The target is an MGMT family protein from Ignisphaera aggregans.

Target sequence: MPITVIEIYRNNILVRKALYEDLKELIYTLVQLIPIGHVVTYSDIAKILGINPRLVGIILSKNNQPIIIPCHRVISSKGLGGYTLLGKKALNLKNELLQIESRGRIAKINLCDYLGLNKLCERHRKL

Starting binder sequence: EEEEEEEEELEEEMVKFALEVIEENPEIIKNSEKFKFAFIPYLDEDGKPKFFGILRPDPDGSTIKFIFVYSV

In silico complex, binder last:
């Protein structure tokens, strides 16, 4: 997994491999960069990180801060995908949120393009 | 010229970049309780991303954490 964590504490620097909690933090942060009225796919996020799209889906399903972390803006290539609220499936709410945010005109973007990361995403496509 | 040596060089570059970001942006420490996060691409000479980072300080500013994503 091509992720390095650097922690700077006073005069100390720690370089370490990412843990699962760091990966969660990273994914939740990337999702917050998706503009309102727009959606991306699980694969788009996975390509940025060089990980499996299913792992992206699992991590997003455990989101404890819906709306603040707008995981409803992440869809599958074949449809809405999943959406979990309070441990239960809530696909109707996902669709309603997307319709409200887009005023009925949901726009799909490529997150690699939007963030200017195409070269990095191309290298990760080999996974 | 092994992959392990390339990773070590990239990590050193990341550390240097992280320190430069903190030095150039002292508000990260001064306003740590209000600071959410920053998305920071590191660009090569062609203006294309070599890696990117997400930075987030602890609320008390004691630790500043960078999560860097790179390509091997």
């Amino acid at each position: 997994m091509p992720i390095t964590v650097i922690e700077i504490y006073r005069n100390n620097i720690l370089v370490r491999k990412a843990l699962y909690e760091d990966l969660k933090e990273l994914i939740y942060t990337l999702v917050q960069l998706i503009p309102i009225g727009h959606v991306v796919t699980y694969s788009d996020i996975a390509k940025i990180l060089g990980i499996n799209p299913r792992l992206v889906g699992i991590i997003l399903s455990k989101n404890n801060q819906p709306i603040i972390i707008p995981c409803h803006r992440v869809i599958s290539s074949k449809g809405l995908g999943g959406y979990t609220l309070l441990g239960k499936k809530a696909l109707n709410l996902k669709n309603e949120l997307l319709q409200i945010e887009s005023r009925g005109r949901i726009a799909k973007i490529n997150l690699c393009d939007y963030l200017g990361l195409n070269k990095l995403c191309e290298r990760h496509r080999k996974l | 010229e092994e992959e392990e040596e390339e990773e070590e060089e990239l990590e050193e570059e990341m550390v240097k970049f992280a320190l430069e970001v903190i030095e150039e942006n002292p508000e990260i420490i001064k306003n740590s309780e209000k600071f959410k996060f920053a998305f920071i691409p590191y660009l090569d000479e062609d203006g294309k991303p070599k890696f990117f980072g997400i930075l987030r300080p602890d609320p008390d500013g004691s630790t500043i954490k960078f999560i860097f994503v790179y390509s091997v």

All structures, and the effect of each change on binding, are inferred from computational predictions rather than measured.

The p.Pro49Leu form of the binder is predicted to grip the target more tightly than the starting design, which is the first reference. Pro49 sits in a binder loop against target Leu117. Leucine keeps that contact and also reaches target Leu120, while elsewhere binder Lys65 comes to touch target Glu7. The longer nonpolar side chain probably helps by covering more of the two helical leucines. This variant becomes the reference.

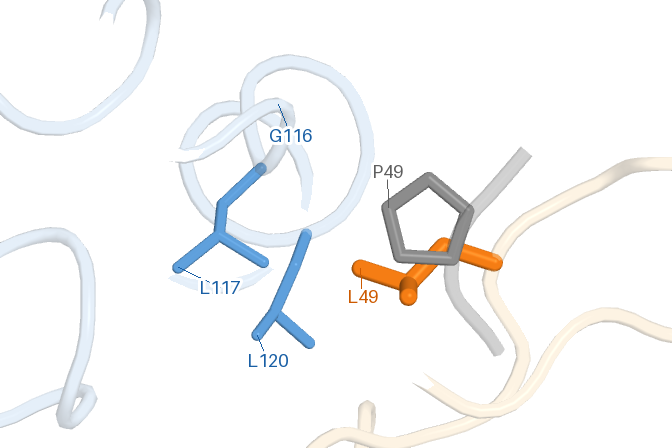
p.Pro49Leu beside target Gly116, Leu117 and Leu120, with the old side chain in gray, the new one in orange and target residues in blue. Here and below, any dashes link polar atoms that lie close in one sampled model; some don't hold up in repeat predictions, and the text doesn't count them.

Following p.Phe68Ala, the binder is expected to bind the target more tightly. Phe68, in the binder's third strand, makes a backbone hydrogen bond with target Thr4 and rests against target Ile6. Alanine keeps only the hydrogen bond. Among several shifts nearby, binder Phe66 now lies against Ile6, binder Phe52 reaches target Leu30, and binder Arg56 hydrogen-bonds to target Thr29. Removing the ring may let the surfaces settle together more closely. The change is carried forward.

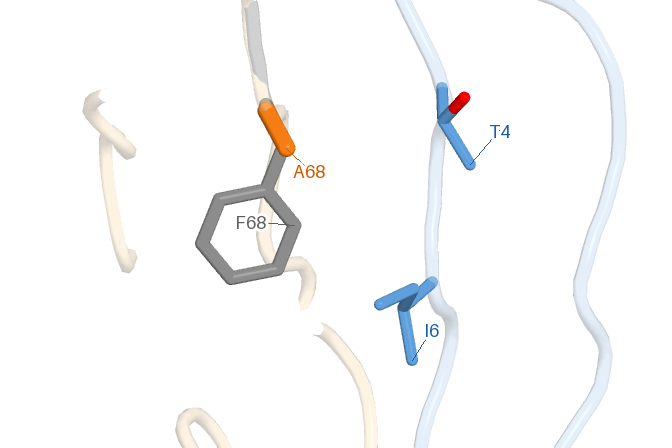
p.Phe68Ala with target Thr4 and Ile6.

Versus the reference, p.Ser32Asn is predicted to bind far worse. Position 32 lies in the binder's second helix, and neither residue makes a lasting contact with the target, so the contacts do not explain the loss. An effect on the binder's own fold is possible. Serine stays.

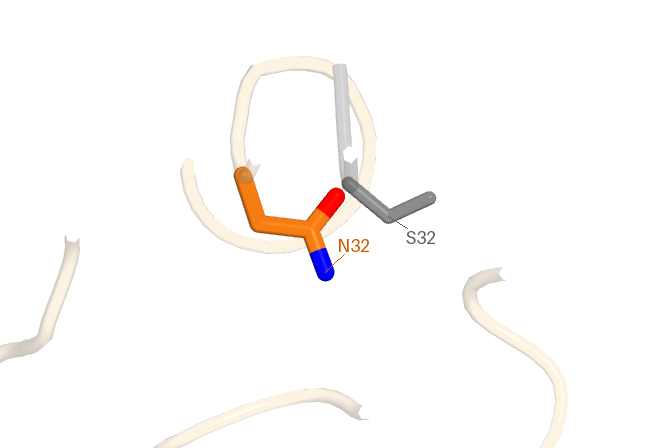
p.Ser32Asn, with no target residue near enough to show.

The next change is p.Ser71Pro, and it helps predicted binding. Ser71, in the binder's C-terminal loop, touches target Arg123 and hydrogen-bonds to it. Proline gives up the hydrogen bond but lies against both Arg123 and target Leu120. Its nonpolar ring suits a leucine neighbour, and its restricted backbone may also steady the tail. The change joins the reference.

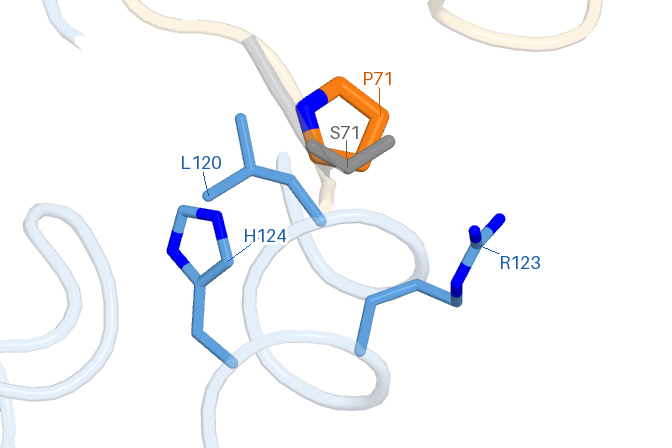
p.Ser71Pro with target Leu120, Arg123 and His124.

Swapped into the reference, p.Arg56Ile leaves computed binding about the same. Arg56, in the binder's second strand, forms a salt bridge with target Glu25 and a hydrogen bond with target Thr29. Isoleucine can make neither and simply rests against Glu25, which binder Ile67 no longer touches. The new packing seems to make up for the lost polar bonds. With nothing gained, the reference keeps arginine.

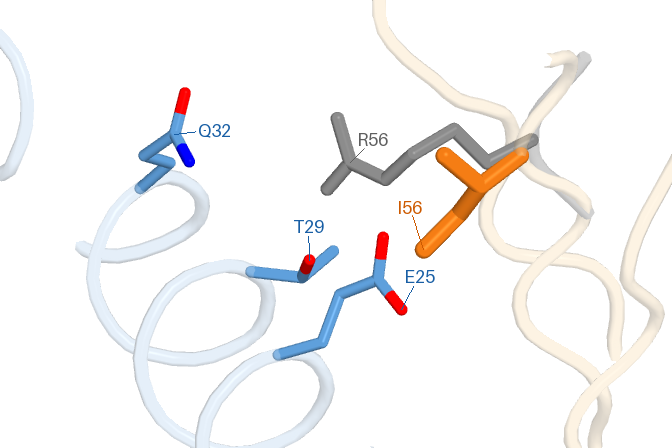
p.Arg56Ile with target Glu25, Thr29 and Gln32.

The p.Tyr70Pro form is modelled as gripping the target far less tightly. Tyr70, in the loop after the binder's third strand, leans on target Pro2 and makes a backbone hydrogen bond to target His124. Proline holds no consistent contact, and the binder sits differently on the target. Proline lacks both the aromatic ring and a backbone NH, and it constrains the chain, so any of these could be responsible. The change is dropped.

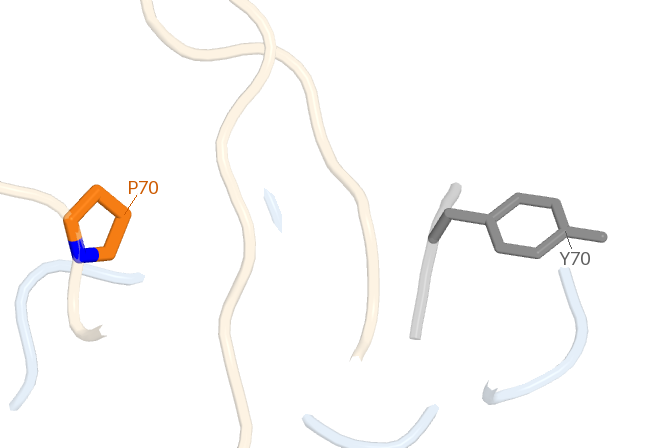
p.Tyr70Pro, with the old binder overlaid on the new pose and no target residue near enough to show.

Following p.Ala68Lys, the binder is expected to bind far less tightly. Binder Ala68 pairs with target Thr4 through the backbone alone, whereas the lysine variant cannot be placed reliably on the target. Alanine fares better here than either phenylalanine or lysine, which suggests that bulk is unhelpful and that a charge beside the paired strands is especially costly. Alanine stays.

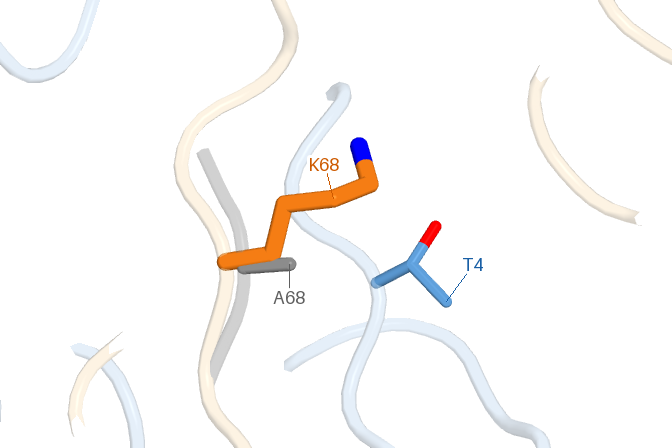
p.Ala68Lys with target Thr4.

Versus the reference, p.Glu7Asp is predicted to bind about equally well. This position in the binder's first helix has no persistent target contact with either residue. Shortening the side chain while keeping its negative charge appears to matter little away from the interface. The reference is unchanged.

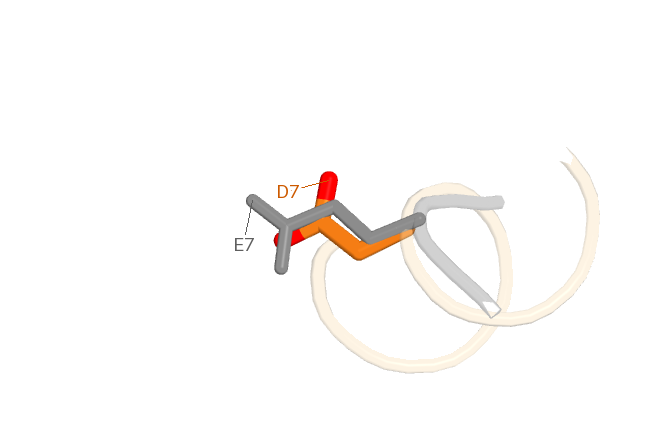
p.Glu7Asp, with no target residue close enough to draw.

Next comes p.Ile64Val, which makes little difference to predicted binding. Ile64, in the binder's third strand, forms a backbone hydrogen bond with target Ile8, and valine does the same. Both are β-branched residues well suited to strands, so the missing methyl group probably leaves the pairing undisturbed. Isoleucine is retained.

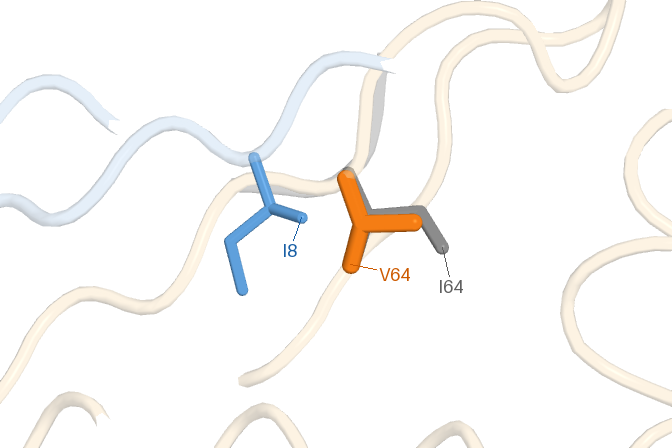
p.Ile64Val with target Ile8.

Swapped into the reference, p.Met14Gln severely impairs computed binding. Met14 extends from the binder's first helix to target Thr4, and with glutamine no dependable arrangement of the complex emerges. The two side chains are similar in length, so the likely problem is polarity: an amide needs hydrogen-bond partners where a thioether can simply pack. Methionine stays.

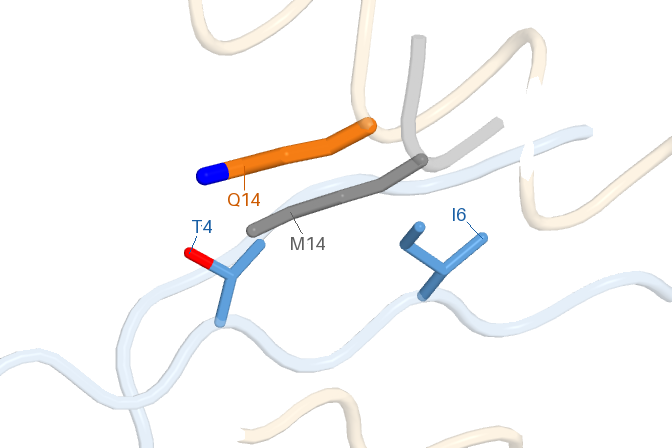
p.Met14Gln overlaid on the earlier design's pose, with target Thr4 and Ile6.

The p.Ile67Tyr form is predicted to grip the target much less tightly. From the binder's third strand, Ile67 contacts Val5 on a target strand and Glu25 and Leu26 on a target helix. Tyrosine keeps Val5 and Leu26 but trades Glu25 for target Asp22. Binder Ser62 and Lys65 gain contacts, while binder Leu19, Leu49 and Phe52 lose their hold on target Ile8, Leu117 and Leu30, respectively. The large ring may act as a wedge that loosens hydrophobic packing across the interface. The change is not kept.

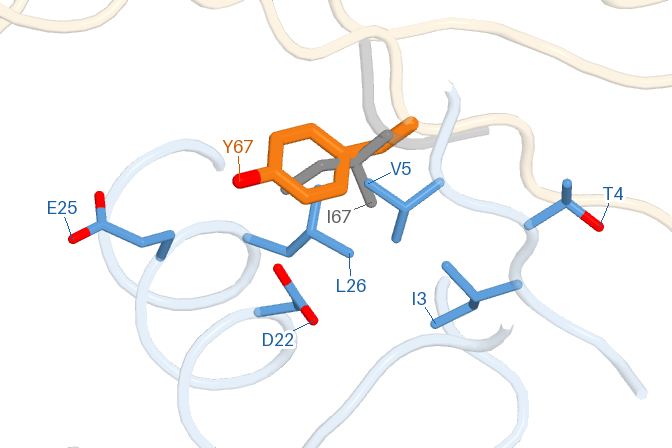
p.Ile67Tyr among target residues including Val5, Asp22, Glu25 and Leu26.

Following p.Arg56Val, the binder is expected to bind less tightly. Valine loses arginine's bonds to target Glu25 and Thr29 and only grazes Glu25. Binder Phe37, Phe52 and Ile67 also part from target Leu33, Leu30 and Glu25, respectively. Since the slightly larger isoleucine is tolerated, valine is probably too short to replace the polar bonds with useful packing. Arginine stays.

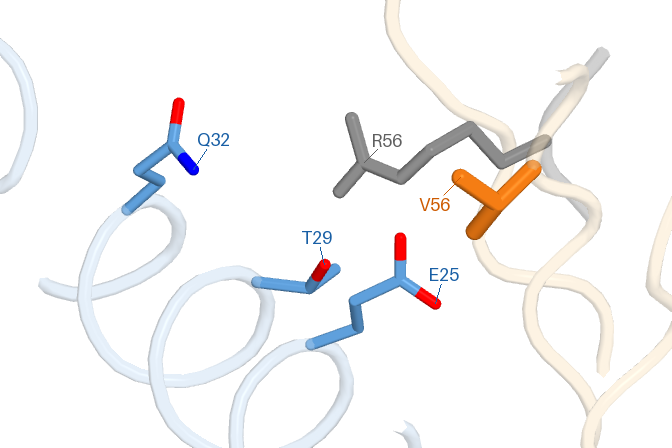
p.Arg56Val with target Glu25, Thr29 and Gln32.

Versus the reference, p.Phe52His is modelled as binding far worse. Phe52, in the binder's second strand, nestles among target Leu30, Ile48, Leu117 and Leu120. Histidine keeps only the last two, and the binder shifts, with its Leu19, Phe37 and Leu49 each losing a contact. A smaller, polar ring is likely a poor match for a pocket lined with aliphatic side chains. The reference keeps phenylalanine.

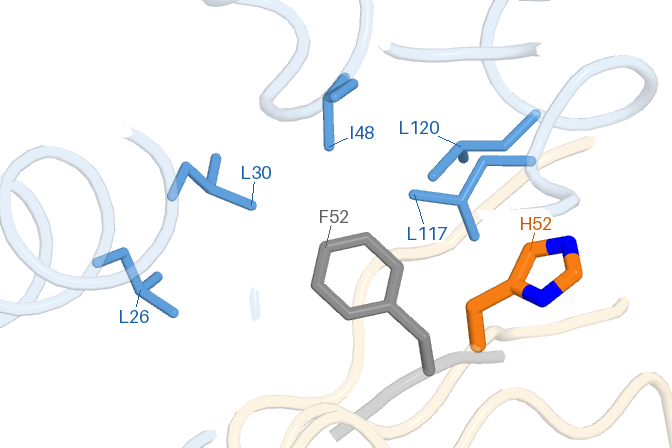
p.Phe52His with target Leu26, Leu30, Ile48, Leu117 and Leu120.

Consider p.Ser62Ala, which hurts predicted binding greatly. Ser62, in the loop before the binder's third strand, only brushes target Ile8, Tyr9 and Arg10, whereas alanine sits against Tyr9. These contacts do not account for so large a loss. The serine hydroxyl might help shape the turn into the strand, but that is conjecture. The change is dropped.

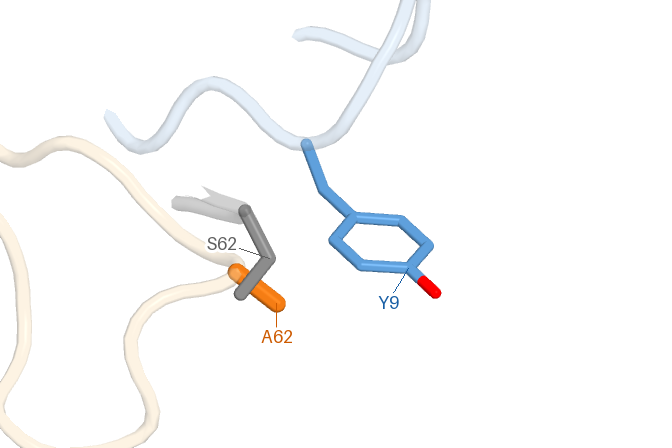
p.Ser62Ala with target Tyr9.

Swapped into the reference, p.Val69Ile sharply impairs computed binding. Val69, in the binder's third strand, fits against the target's Leu26 and Leu49. With isoleucine, the binder's position on the target becomes uncertain. The change preserves hydrophobicity and branching and adds just one carbon, which suggests a site with no room to spare. Valine stays.

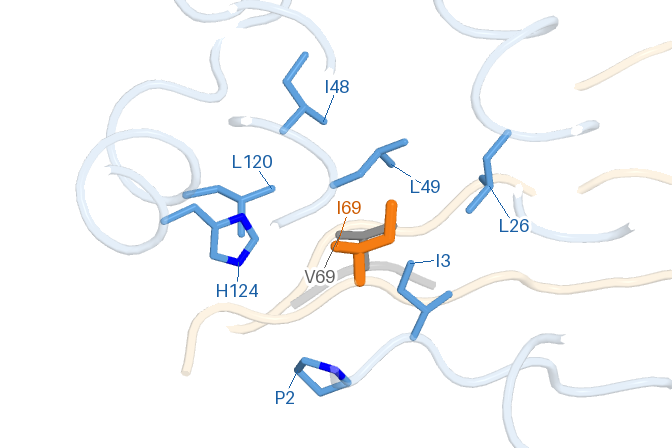
p.Val69Ile among target residues including Leu26, Ile48, Leu49 and Leu120.

The p.Phe37Ile form is predicted to grip the target far less tightly. Phe37 reaches from a binder loop to lie across Thr29, Gln32 and Leu33 on a target helix. The isoleucine variant yields no trustworthy binding mode. Hydrophobicity alone seems insufficient here, perhaps because a compact, branched side chain cannot span the helix surface as a flat ring does. Phenylalanine is retained.

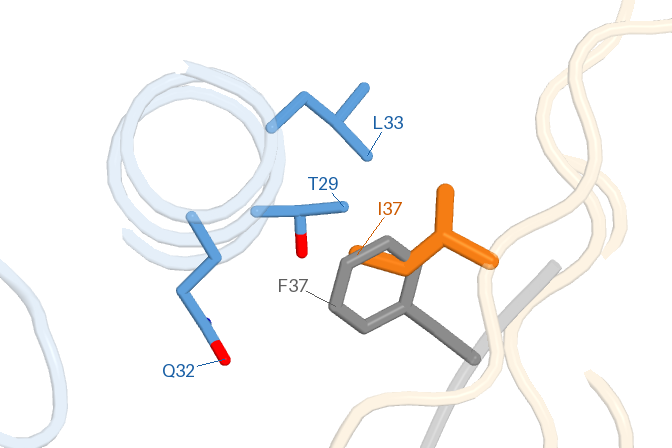
p.Phe37Ile with target Thr29, Gln32 and Leu33.

Following p.Phe39Met, the binder is expected to bind less tightly. Phe39, in the binder's first strand, bridges target Leu33, Leu115 and Leu117, and methionine no longer reaches Leu33. Binder Arg56 gains packing against target Glu25, but binder Leu49 and Phe52 lose touch with target Leu117 and Leu30, respectively. The slimmer, flexible side chain probably fills this leucine cluster less completely. The change is not kept.

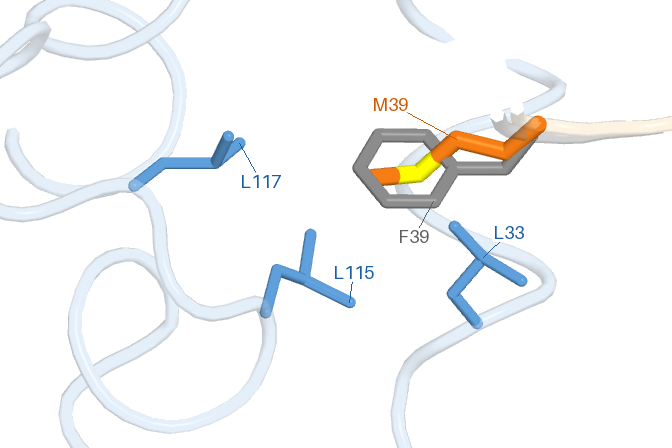
p.Phe39Met with target Leu33, Leu115 and Leu117.

Versus the reference, p.Arg56Asn is predicted to bind far worse. Arginine bonds to target Glu25 and Thr29, while the asparagine variant has no reliable placement from which to read contacts. Asparagine is short, uncharged and less suited to a strand than isoleucine or valine, so it plausibly offers neither arginine's reach nor a nonpolar substitute for it. Arginine again stays.

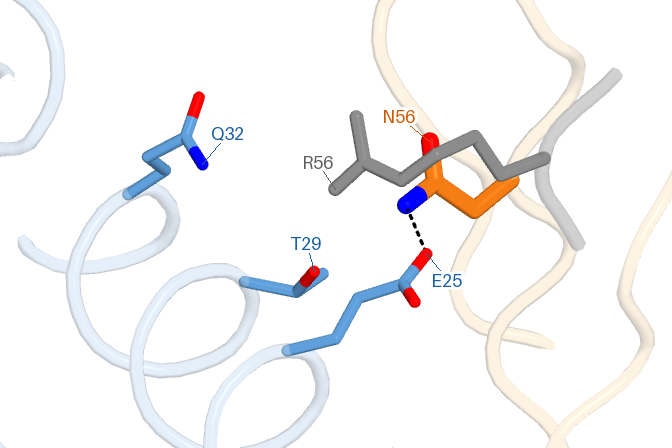
p.Arg56Asn with target Glu25, Thr29 and Gln32.

Now take p.Val15Ala, which leaves predicted binding about the same. Val15, in the binder's first helix, touches target Ile6 and Ile13, and alanine keeps only Ile6. Binder Glu11 and Met14 gain contacts with target Thr4 and Ile6, respectively, while binder Pro71 loses target Leu120. The helix neighbours may compensate for the smaller side chain. The reference keeps valine.

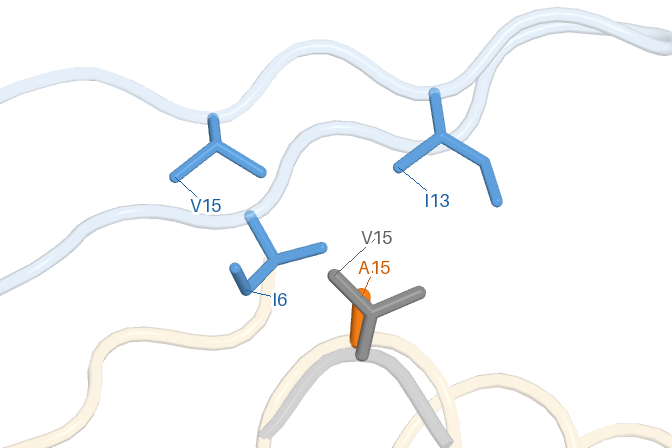
p.Val15Ala with target Ile6, Ile13 and Val15.

The best design overall is p.Pro49Leu/p.Phe68Ala/p.Ser71Pro. It is predicted to bind far better than the starting design, and its interface is modelled with confidence.

Final binder sequence: EEEEEEEEELEEEMVKFALEVIEENPEIIKNSEKFKFAFIPYLDEDGKLKFFGILRPDPDGSTIKFIAVYPV

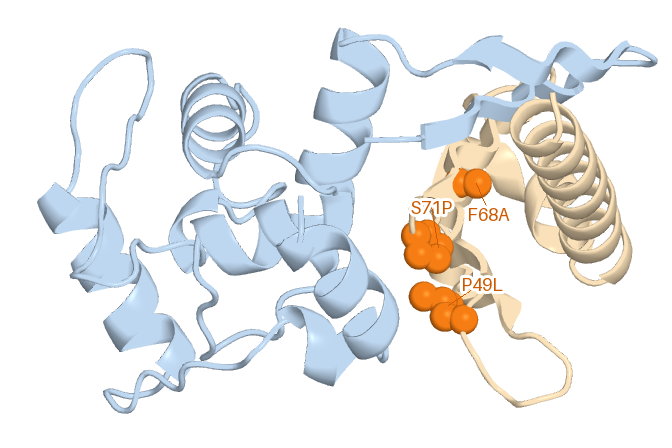
The whole final complex, with the target in pale blue, the binder in pale orange and the side chains of p.Pro49Leu/p.Phe68Ala/p.Ser71Pro as orange spheres.

Against this target, the predictions favor a binder strand that pairs through the backbone of positions 64, 66 and 68 with target Ile8, Ile6 and Thr4. Side-chain size appears critical along much of it. Binder position 68 does best with alanine, 67 prefers isoleucine to tyrosine, and 69 prefers valine even to isoleucine, whereas 64 accepts either isoleucine or valine.

They also favor close nonpolar cover of the target's leucine-rich helices. Binder Phe37, Phe39 and Phe52 each outperform the replacement tried, and binder Leu49 and Pro71 extend the packing onto target Leu120. Binder position 56 needs a side chain that properly engages target Glu25, whether by arginine's salt bridge or isoleucine's packing. Binder Met14 against target Thr4 and binder Tyr70 against target Pro2 are worth preserving, while binder positions 7 and 15 tolerate modest trimming.

The predictions disfavor added bulk at binder positions 67 to 69, polar replacements at 14 and 52, loss of the rings at 37 and 39, short side chains at 56, and proline at 70. They also favor keeping binder Ser32 and Ser62, where the replacements tried are costly even though these serines have little or no contact with the target.